# Nanobody design against a Thermoprotei holo-[acyl-carrier-protein] synthase

Target sequence: MGGRLILGVGVDIESVSRLRNIRASVRERMINRILTDKEKAYCLGRVDPYPCIVARFCVKEAFVKALGIKDSWSIPFRDVEVLGRPPTLSARGKAKEILDKLGAKKIHISLSHTSDYAVAMVIIEG

Starting nanobody: QVQLQESGGGLVQAGGSLRLSCTYSGQTDLIRHLGWFRQAPGKERETVATISVSSGFAQYADAVKGRFTISRDNAKDTVYLEMNSLKPEDTAVYYCASRDPFGSSPSDINWGQGTQVTVSS

The predicted pose of the binder on its target:
Amino acid sequence: MGGRLILGVGVDIESVSRLRNIRASVRERMINRILTDKEKAYCLGRVDPYPCIVARFCVKEAFVKALGIKDSWSIPFRDVEVLGRPPTLSARGKAKEILDKLGAKKIHISLSHTSDYAVAMVIIEG
Amino acid sequence: QVQLQESGGGLVQAGGSLRLSCTYSGQTDLIRHLGWFRQAPGKERETVATISVSSGFAQYADAVKGRFTISRDNAKDTVYLEMNSLKPEDTAVYYCASRDPFGSSPSDINWGQGTQVTVSS
């Protein structure tokens, strides 16, 4: 085939203030469930870490939306890691298994944020 | 930490309609995703429909697309499943579920107790 197939597309937008304004102990538990250790170290090293954290949450939400309904509630967010400049998505564990089963060849992401909102888009290419 | 209670199940003839309701309580401010699942006798539980609380984005299993609609009323802390053009194969126990706030692990899913839907021919 000369072309590739789009297997899924997902988009997510989130208010940064929702993470910023919740109780600190709740926020810490959520961050630990959403981010890998490398992502956490990267975001928490920034002066204002919350746009960074929420943007990565947006990528992971967009990713599971792109997988479709059957598998979207079965993936730990920590199986998905967003690192690098420009940021790229890598998958392990259950997320990797599902991508392999779908025949995914390439995952494209884009993310952006302000101090108030983050947005991300994910395209799964087969 | 989130309690979910389903209602609206029952016996209905093929081609008929039902509306399931699910009220949720507890730490509801942090709920991000709600869903309806079903389990027929001898089968594994399967996803029927999900909805994102923030965006209203809904997804549906292929078997129910065009026939079922998931919606929610945030003021009543209630999610609905409108089921139209019901078929005998829709017979199952229907469960309401929420995901833990910002969590995505299967262990973070909160389940209701279920409501029986039986579709006769």

The site on the synthase combines acidic residues (Asp12, Glu14, Glu61), basic ones (Arg18, Arg33, Lys65), hydrophobic helix residues (including Met30, Ile34, Phe57, Ile69 and Phe77) and a loop spanning Trp73 to Pro76. Numbering is sequential along each chain and follows no antibody scheme. All structures and binding effects here are computed, not measured.

## Design 1: R32K/H33Y/P101F

In the binder's CDR1, Arg32 pairs with target Glu14 but lies near the like-charged Arg18, while His33 contacts Glu61 and Trp73. In CDR3, Pro101 touches target Met30. The mutations are expected to enhance affinity, and this becomes the working design.

Lys32 forms salt bridges with target Asp12, Glu14 and Glu61, Tyr33 stays against Trp73, and Phe101 and its neighbor Phe102 both reach Glu14 and Arg18. Better charge matching and broader packing may each contribute.

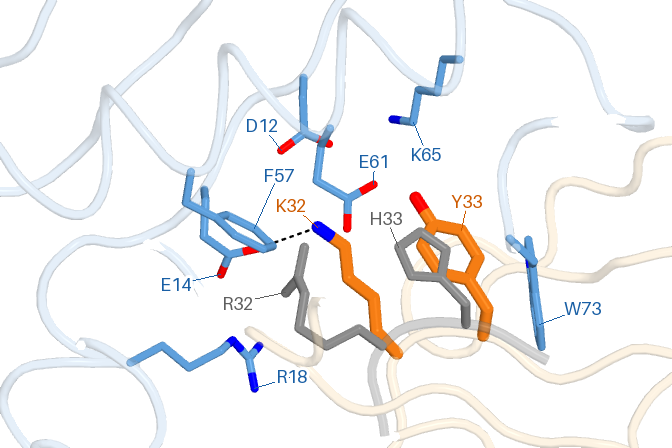
R32K/H33Y near target Asp12, Glu14, Glu61 and Trp73, with old side chains gray, new ones orange and target residues blue. Dashes in these pictures mark polar contacts in a single prediction; the discussion ignores those that don't recur across predictions.

## Design 2: G35L/F101L/F102P

CDR1 Gly35 grazes target Trp73, Phe101 covers Glu14 and Arg18, and Phe102 reaches a hydrophobic patch including Leu19, Ile22, Ile34 and Phe57. The calculation disfavors this set.

Leu35 gains packing against target Trp73, but Leu101 and Pro102 settle around Met30. Uncovering Glu14, Arg18, Leu19 and Ile22 probably outweighs that gain.

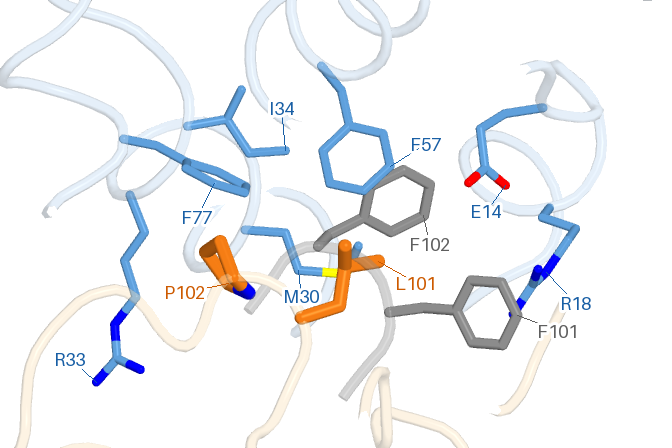
F101L/F102P beside target Glu14, Arg18, Met30 and Phe57.

## Design 3: K32N/Y33E

Binder Lys32 engages the target's acidic cluster, and Tyr33 rests on Trp73. Replacing them is expected to reduce affinity.

Asn32 offers only a hydrogen bond to target Glu61. Glu33 hydrogen-bonds to Trp73 but sits close to that same carboxylate, suggesting a charge mismatch.

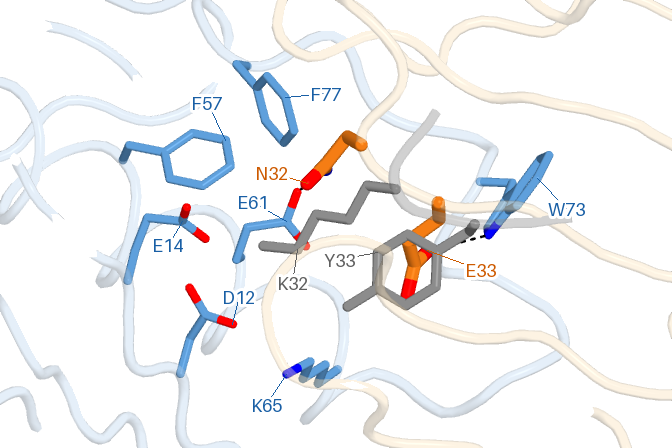
K32N/Y33E among target Asp12, Glu14, Glu61 and Trp73.

## Design 4: S98G/F101S/P106I

Within CDR3, Ser98 brushes target Trp73, Phe101 covers Glu14 and Arg18, and Pro106 lies against Ser74 and Pro76. The result is computed to be strongly unfavorable.

Ser101 trades packing for a hydrogen bond to target Arg18, and Ile106 loses Pro76. Adding glycine while removing proline may also loosen CDR3.

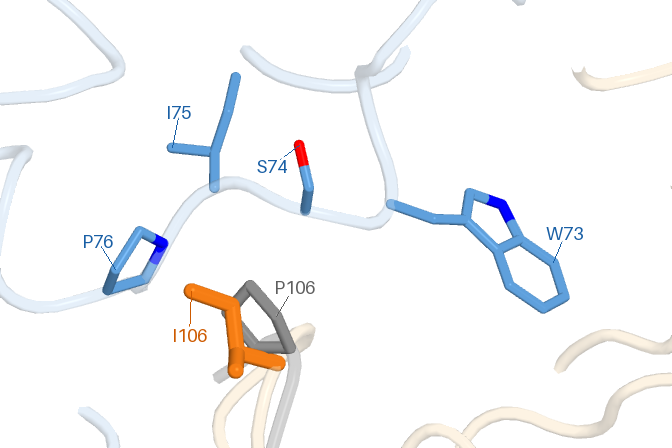
P106I against the target loop from Trp73 to Pro76.

## Design 5: A97G/R99S/S104T

In CDR3, Ala97 skims target Trp73, while Arg99 lies against it and pairs with Glu61. Ser104 fits against target Arg33, Ile34 and Phe77, hydrogen-bonding to the backbones of Arg33 and Phe77. Affinity is expected to fall sharply.

The pose shifts: Gly97 and Ser99 make no lasting contact, Thr104 moves to target Pro76, and binder Lys32 loses its salt bridges. Disturbing two anchors together plausibly explains the move.

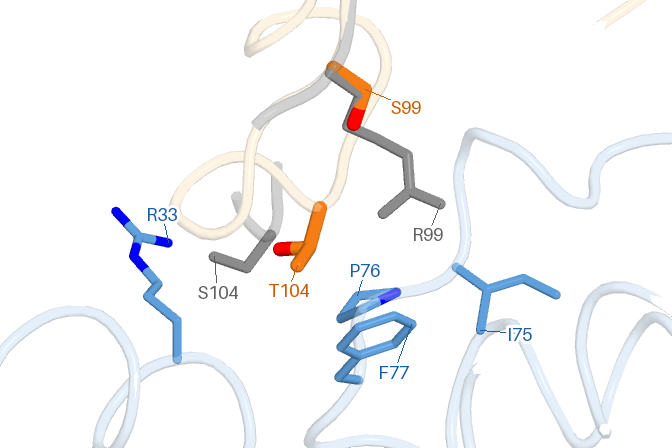
R99S/S104T near target Arg33, Pro76 and Phe77, with the old binder laid onto the new pose.

## Design 6: A97P/F102N/S104R

Binder Ala97 borders target Trp73, Phe102 fills the hydrophobic patch, and Ser104 adjoins Phe77. This combination is disfavored by the calculation.

Pro97 meets target Trp73, but Asn102 retains only Met30, and Arg104 scarcely reaches Arg33. Asparagine seems too small and polar for its place, and arginine too bulky.

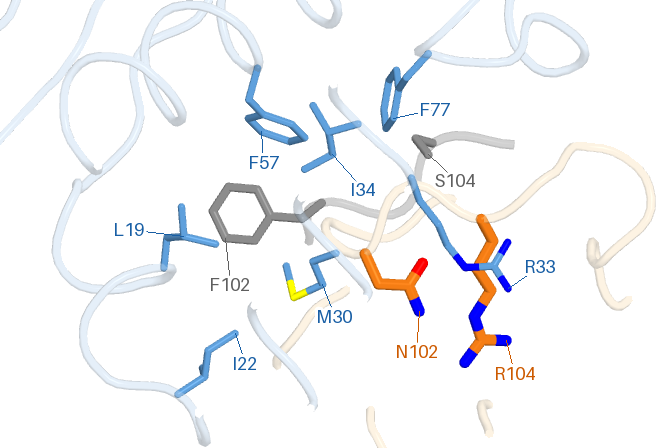
F102N/S104R with target Met30, Arg33, Ile34 and Phe77.

## Design 7: R99D/S104R/P106N

Binder Arg99 pairs with target Glu61, Ser104 bonds to the target backbone, and Pro106 touches Ser74 and Pro76. The calculation strongly disfavors the changes.

No reliable pose emerges, so the new contacts are unknown. Repulsion between Asp99 and target Glu61 is one possible cause.

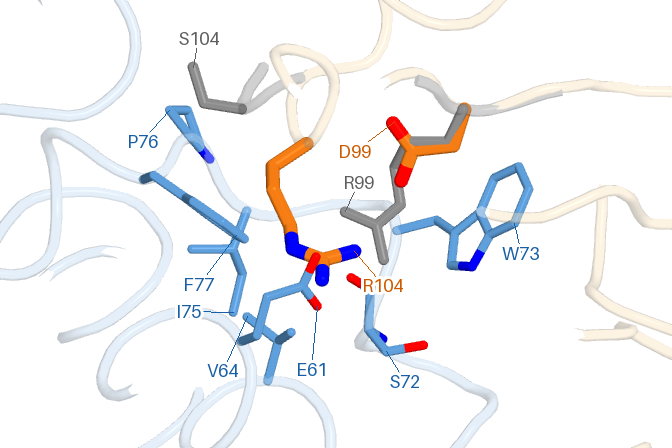
R99D/S104R near target Glu61, Trp73 and Phe77, with the variant laid onto the earlier design's pose.

## Design 8: S54Q/G103A/S104A

CDR2 Ser54 has no stable partner, CDR3 Gly103 grazes target Phe77, and Ser104 hydrogen-bonds to the Arg33 backbone. These mutations are computed to be favorable and join the working design.

Ala104 gives up that bond but keeps its packing and its backbone bond to target Phe77. Gln54 and Ala103 make only glancing contacts. The contacts do not explain the gain, though the alanines might steady the loop.

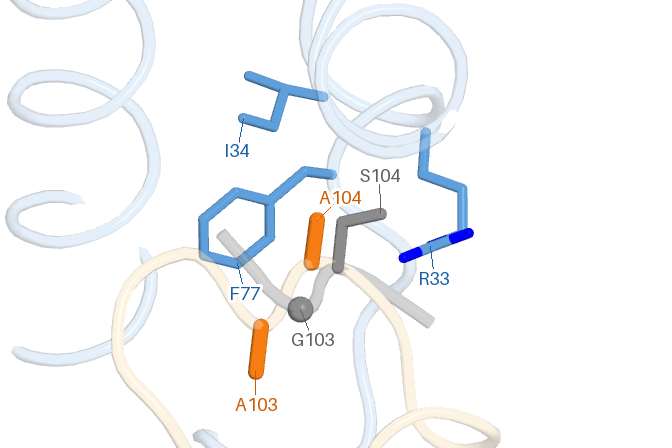
G103A/S104A beside target Arg33, Ile34 and Phe77.

## Design 9: F102W/P106L

Binder Phe102 now also reaches target Val54 in the hydrophobic patch, and Pro106 spans Ser74, Ile75 and Pro76. The pair is expected to reduce affinity greatly.

Trp102 picks up target Met30 but loses Glu14, Ile22 and Val54, while Leu106 keeps only Ser74. Shape appears to matter more than hydrophobic bulk.

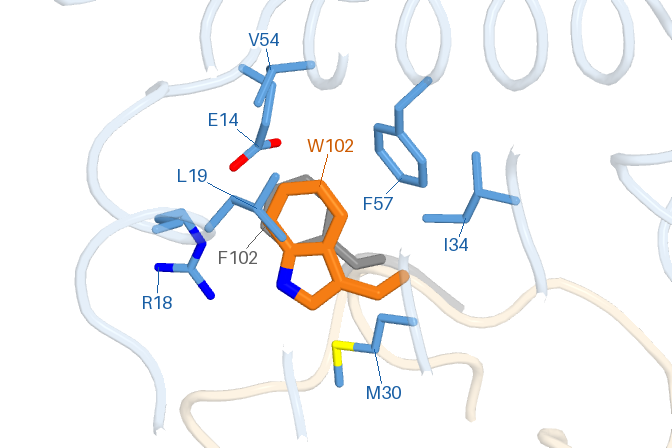
F102W among target Arg18, Leu19, Met30, Val54 and Phe57.

## Design 10: Y33W/R99F

Binder Tyr33 and Arg99 both lean on target Trp73, and they bond to Lys65 and Glu61 respectively. Their replacement is computed to be highly unfavorable.

The complex cannot be modelled with confidence. Losing the hydroxyl and the positive charge may leave those polar partners unsatisfied.

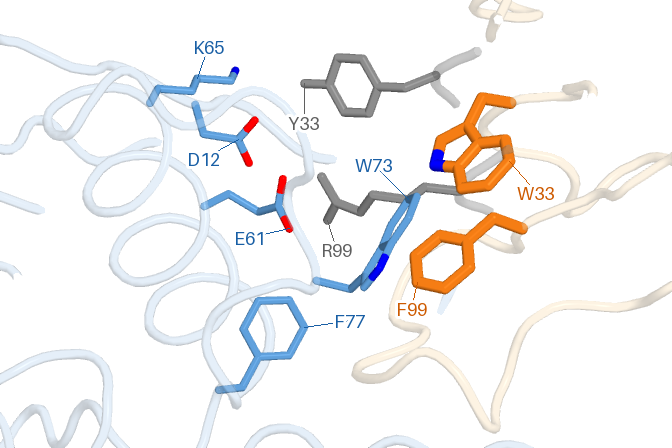
Y33W/R99F with target Glu61, Lys65 and Trp73.

## Design 11: Q54L/F101Y/A103G

Binder Gln54 brushes target Arg18, Phe101 covers Glu14 and Arg18, and Ala103 skims Phe57 and Phe77. Predicted affinity is essentially unchanged, so the working design stays.

Tyr101 keeps target Arg18, Leu54 has no regular partner, and Gly103 makes the same light contacts as alanine. Either aromatic ring seems tolerable at position 101.

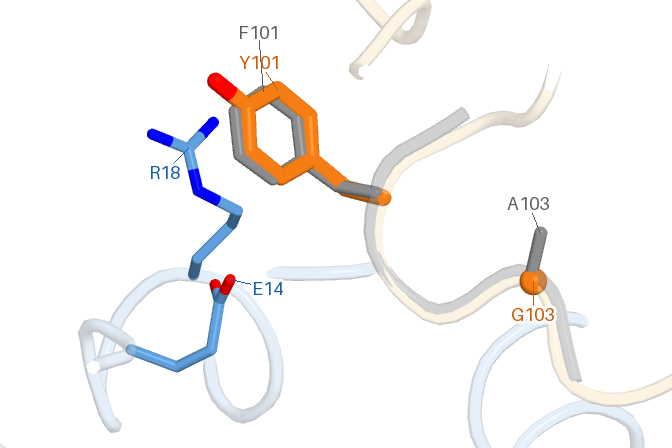
F101Y/A103G near target Glu14 and Arg18.

## Design 12: Y33S/S98W/F102H

Binder Tyr33 contacts target Lys65 and Trp73, Ser98 borders Trp73, and Phe102 occupies the hydrophobic patch. This design is heavily disfavored by the calculation.

Ser33 still meets target Trp73, and Trp98 adds little despite its size. His102 touches only Met30, so leaving the patch is a likely cost.

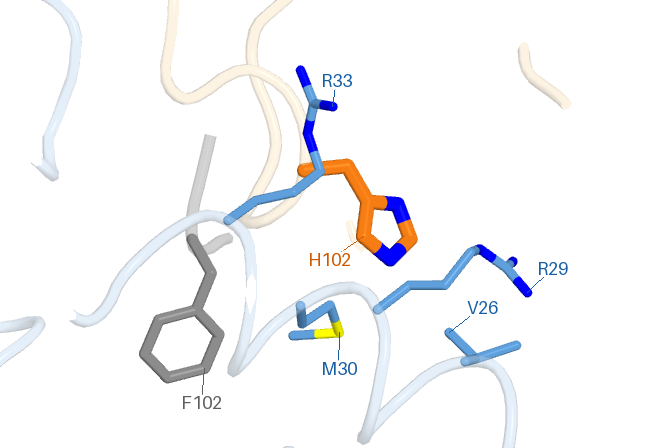
F102H near target Val26, Arg29, Met30 and Arg33, with the old binder laid onto the new pose.

## Design 13: Q59E/F101V/I109L

CDR2 Gln59 rests on target Ile69, while in CDR3 Phe101 covers Glu14 and Arg18 and Ile109 meets Trp73. Lower affinity is expected.

Val101 keeps both partners, but Glu59 and Leu109 disengage, and binder Tyr33 and Phe37 also lose target Trp73. Thinner packing around Ile69 and Trp73 may be responsible.

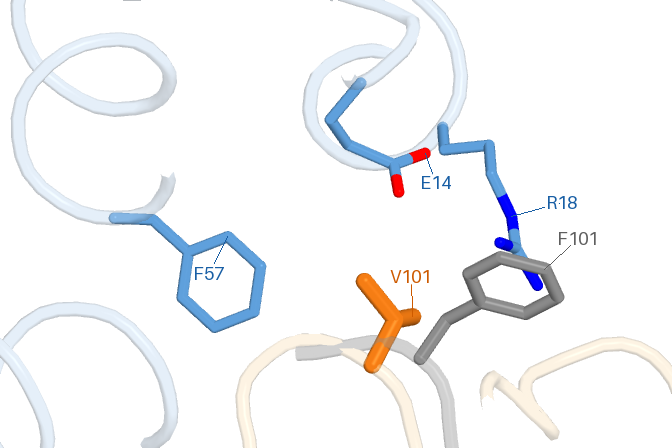
F101V beside target Glu14, Arg18 and Phe57.

## Design 14: T50S/A97N/A103I

CDR2 Thr50 lies against target Ile69 and Trp73. Binder Ala97 lightly touches Trp73, as Ala103 does Phe57 and Phe77. The calculation finds the set very unfavorable.

Ile103 reaches target Trp73, but Ser50 and Asn97 lose contact, and binder Thr47 and Gln59 come off Ile69. The lost methyl group or the added bulk could unsettle this face.

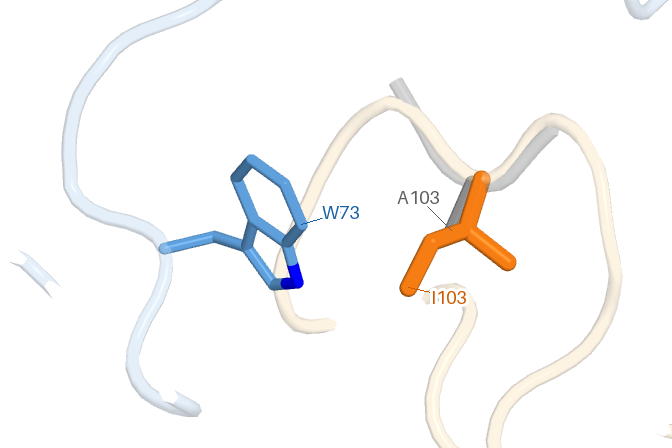
A103I next to target Trp73.

## Design 15: L30R/S107E

Neither CDR1 Leu30 nor CDR3 Ser107 holds a steady contact with the target. The calculation favors the mutations, and both are kept.

Arg30 remains unpaired, while Glu107 lies along target Arg33 and forms a salt bridge with it. That bridge is a plausible contributor, although neither mutation is tested alone.

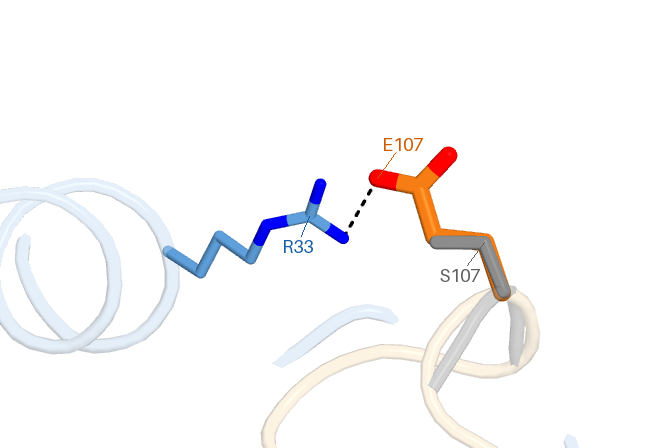
S107E next to target Arg33.

## The resulting nanobody

Design 15 is the best overall, combining L30R/R32K/H33Y/S54Q/P101F/G103A/S104A/S107E. The calculation strongly favors it over the start and models its interface with confidence.

Final sequence: QVQLQESGGGLVQAGGSLRLSCTYSGQTDRIKYLGWFRQAPGKERETVATISVQSGFAQYADAVKGRFTISRDNAKDTVYLEMNSLKPEDTAVYYCASRDFFAASPEDINWGQGTQVTVSS

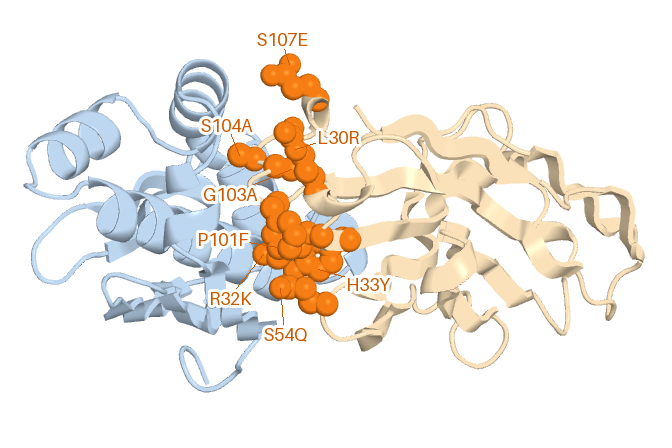
The whole final complex, with the target pale blue, the binder pale orange and side chains that differ from the start as orange spheres.

## What this target wants

Because the mutations come in groups, preferences at single positions are inferences. The predictions favor complementary charges: binder Lys32 at target Asp12 and Glu14, Arg99 at Glu61, and Glu107 and Asp108 at Arg33. The bridge from Lys32 to target Glu61 appears dispensable, since the best design lacks it.

In CDR3, they favor an aromatic ring at 101 over target Arg18, phenylalanine at 102 in the hydrophobic patch, small residues at 103 and 104 beside target Phe77, and proline at 106 against the target loop. They also favor keeping target Trp73 surrounded by binder Tyr33, Thr50, Arg99, Ile109 and framework Phe37, and target Ile69 covered by Thr50, Gln59 and framework Thr47.

Designs are disfavored when they place acidic residues near target Glu61, put larger side chains at binder positions 103 or 104, or replace Arg99, Phe102 or Pro106.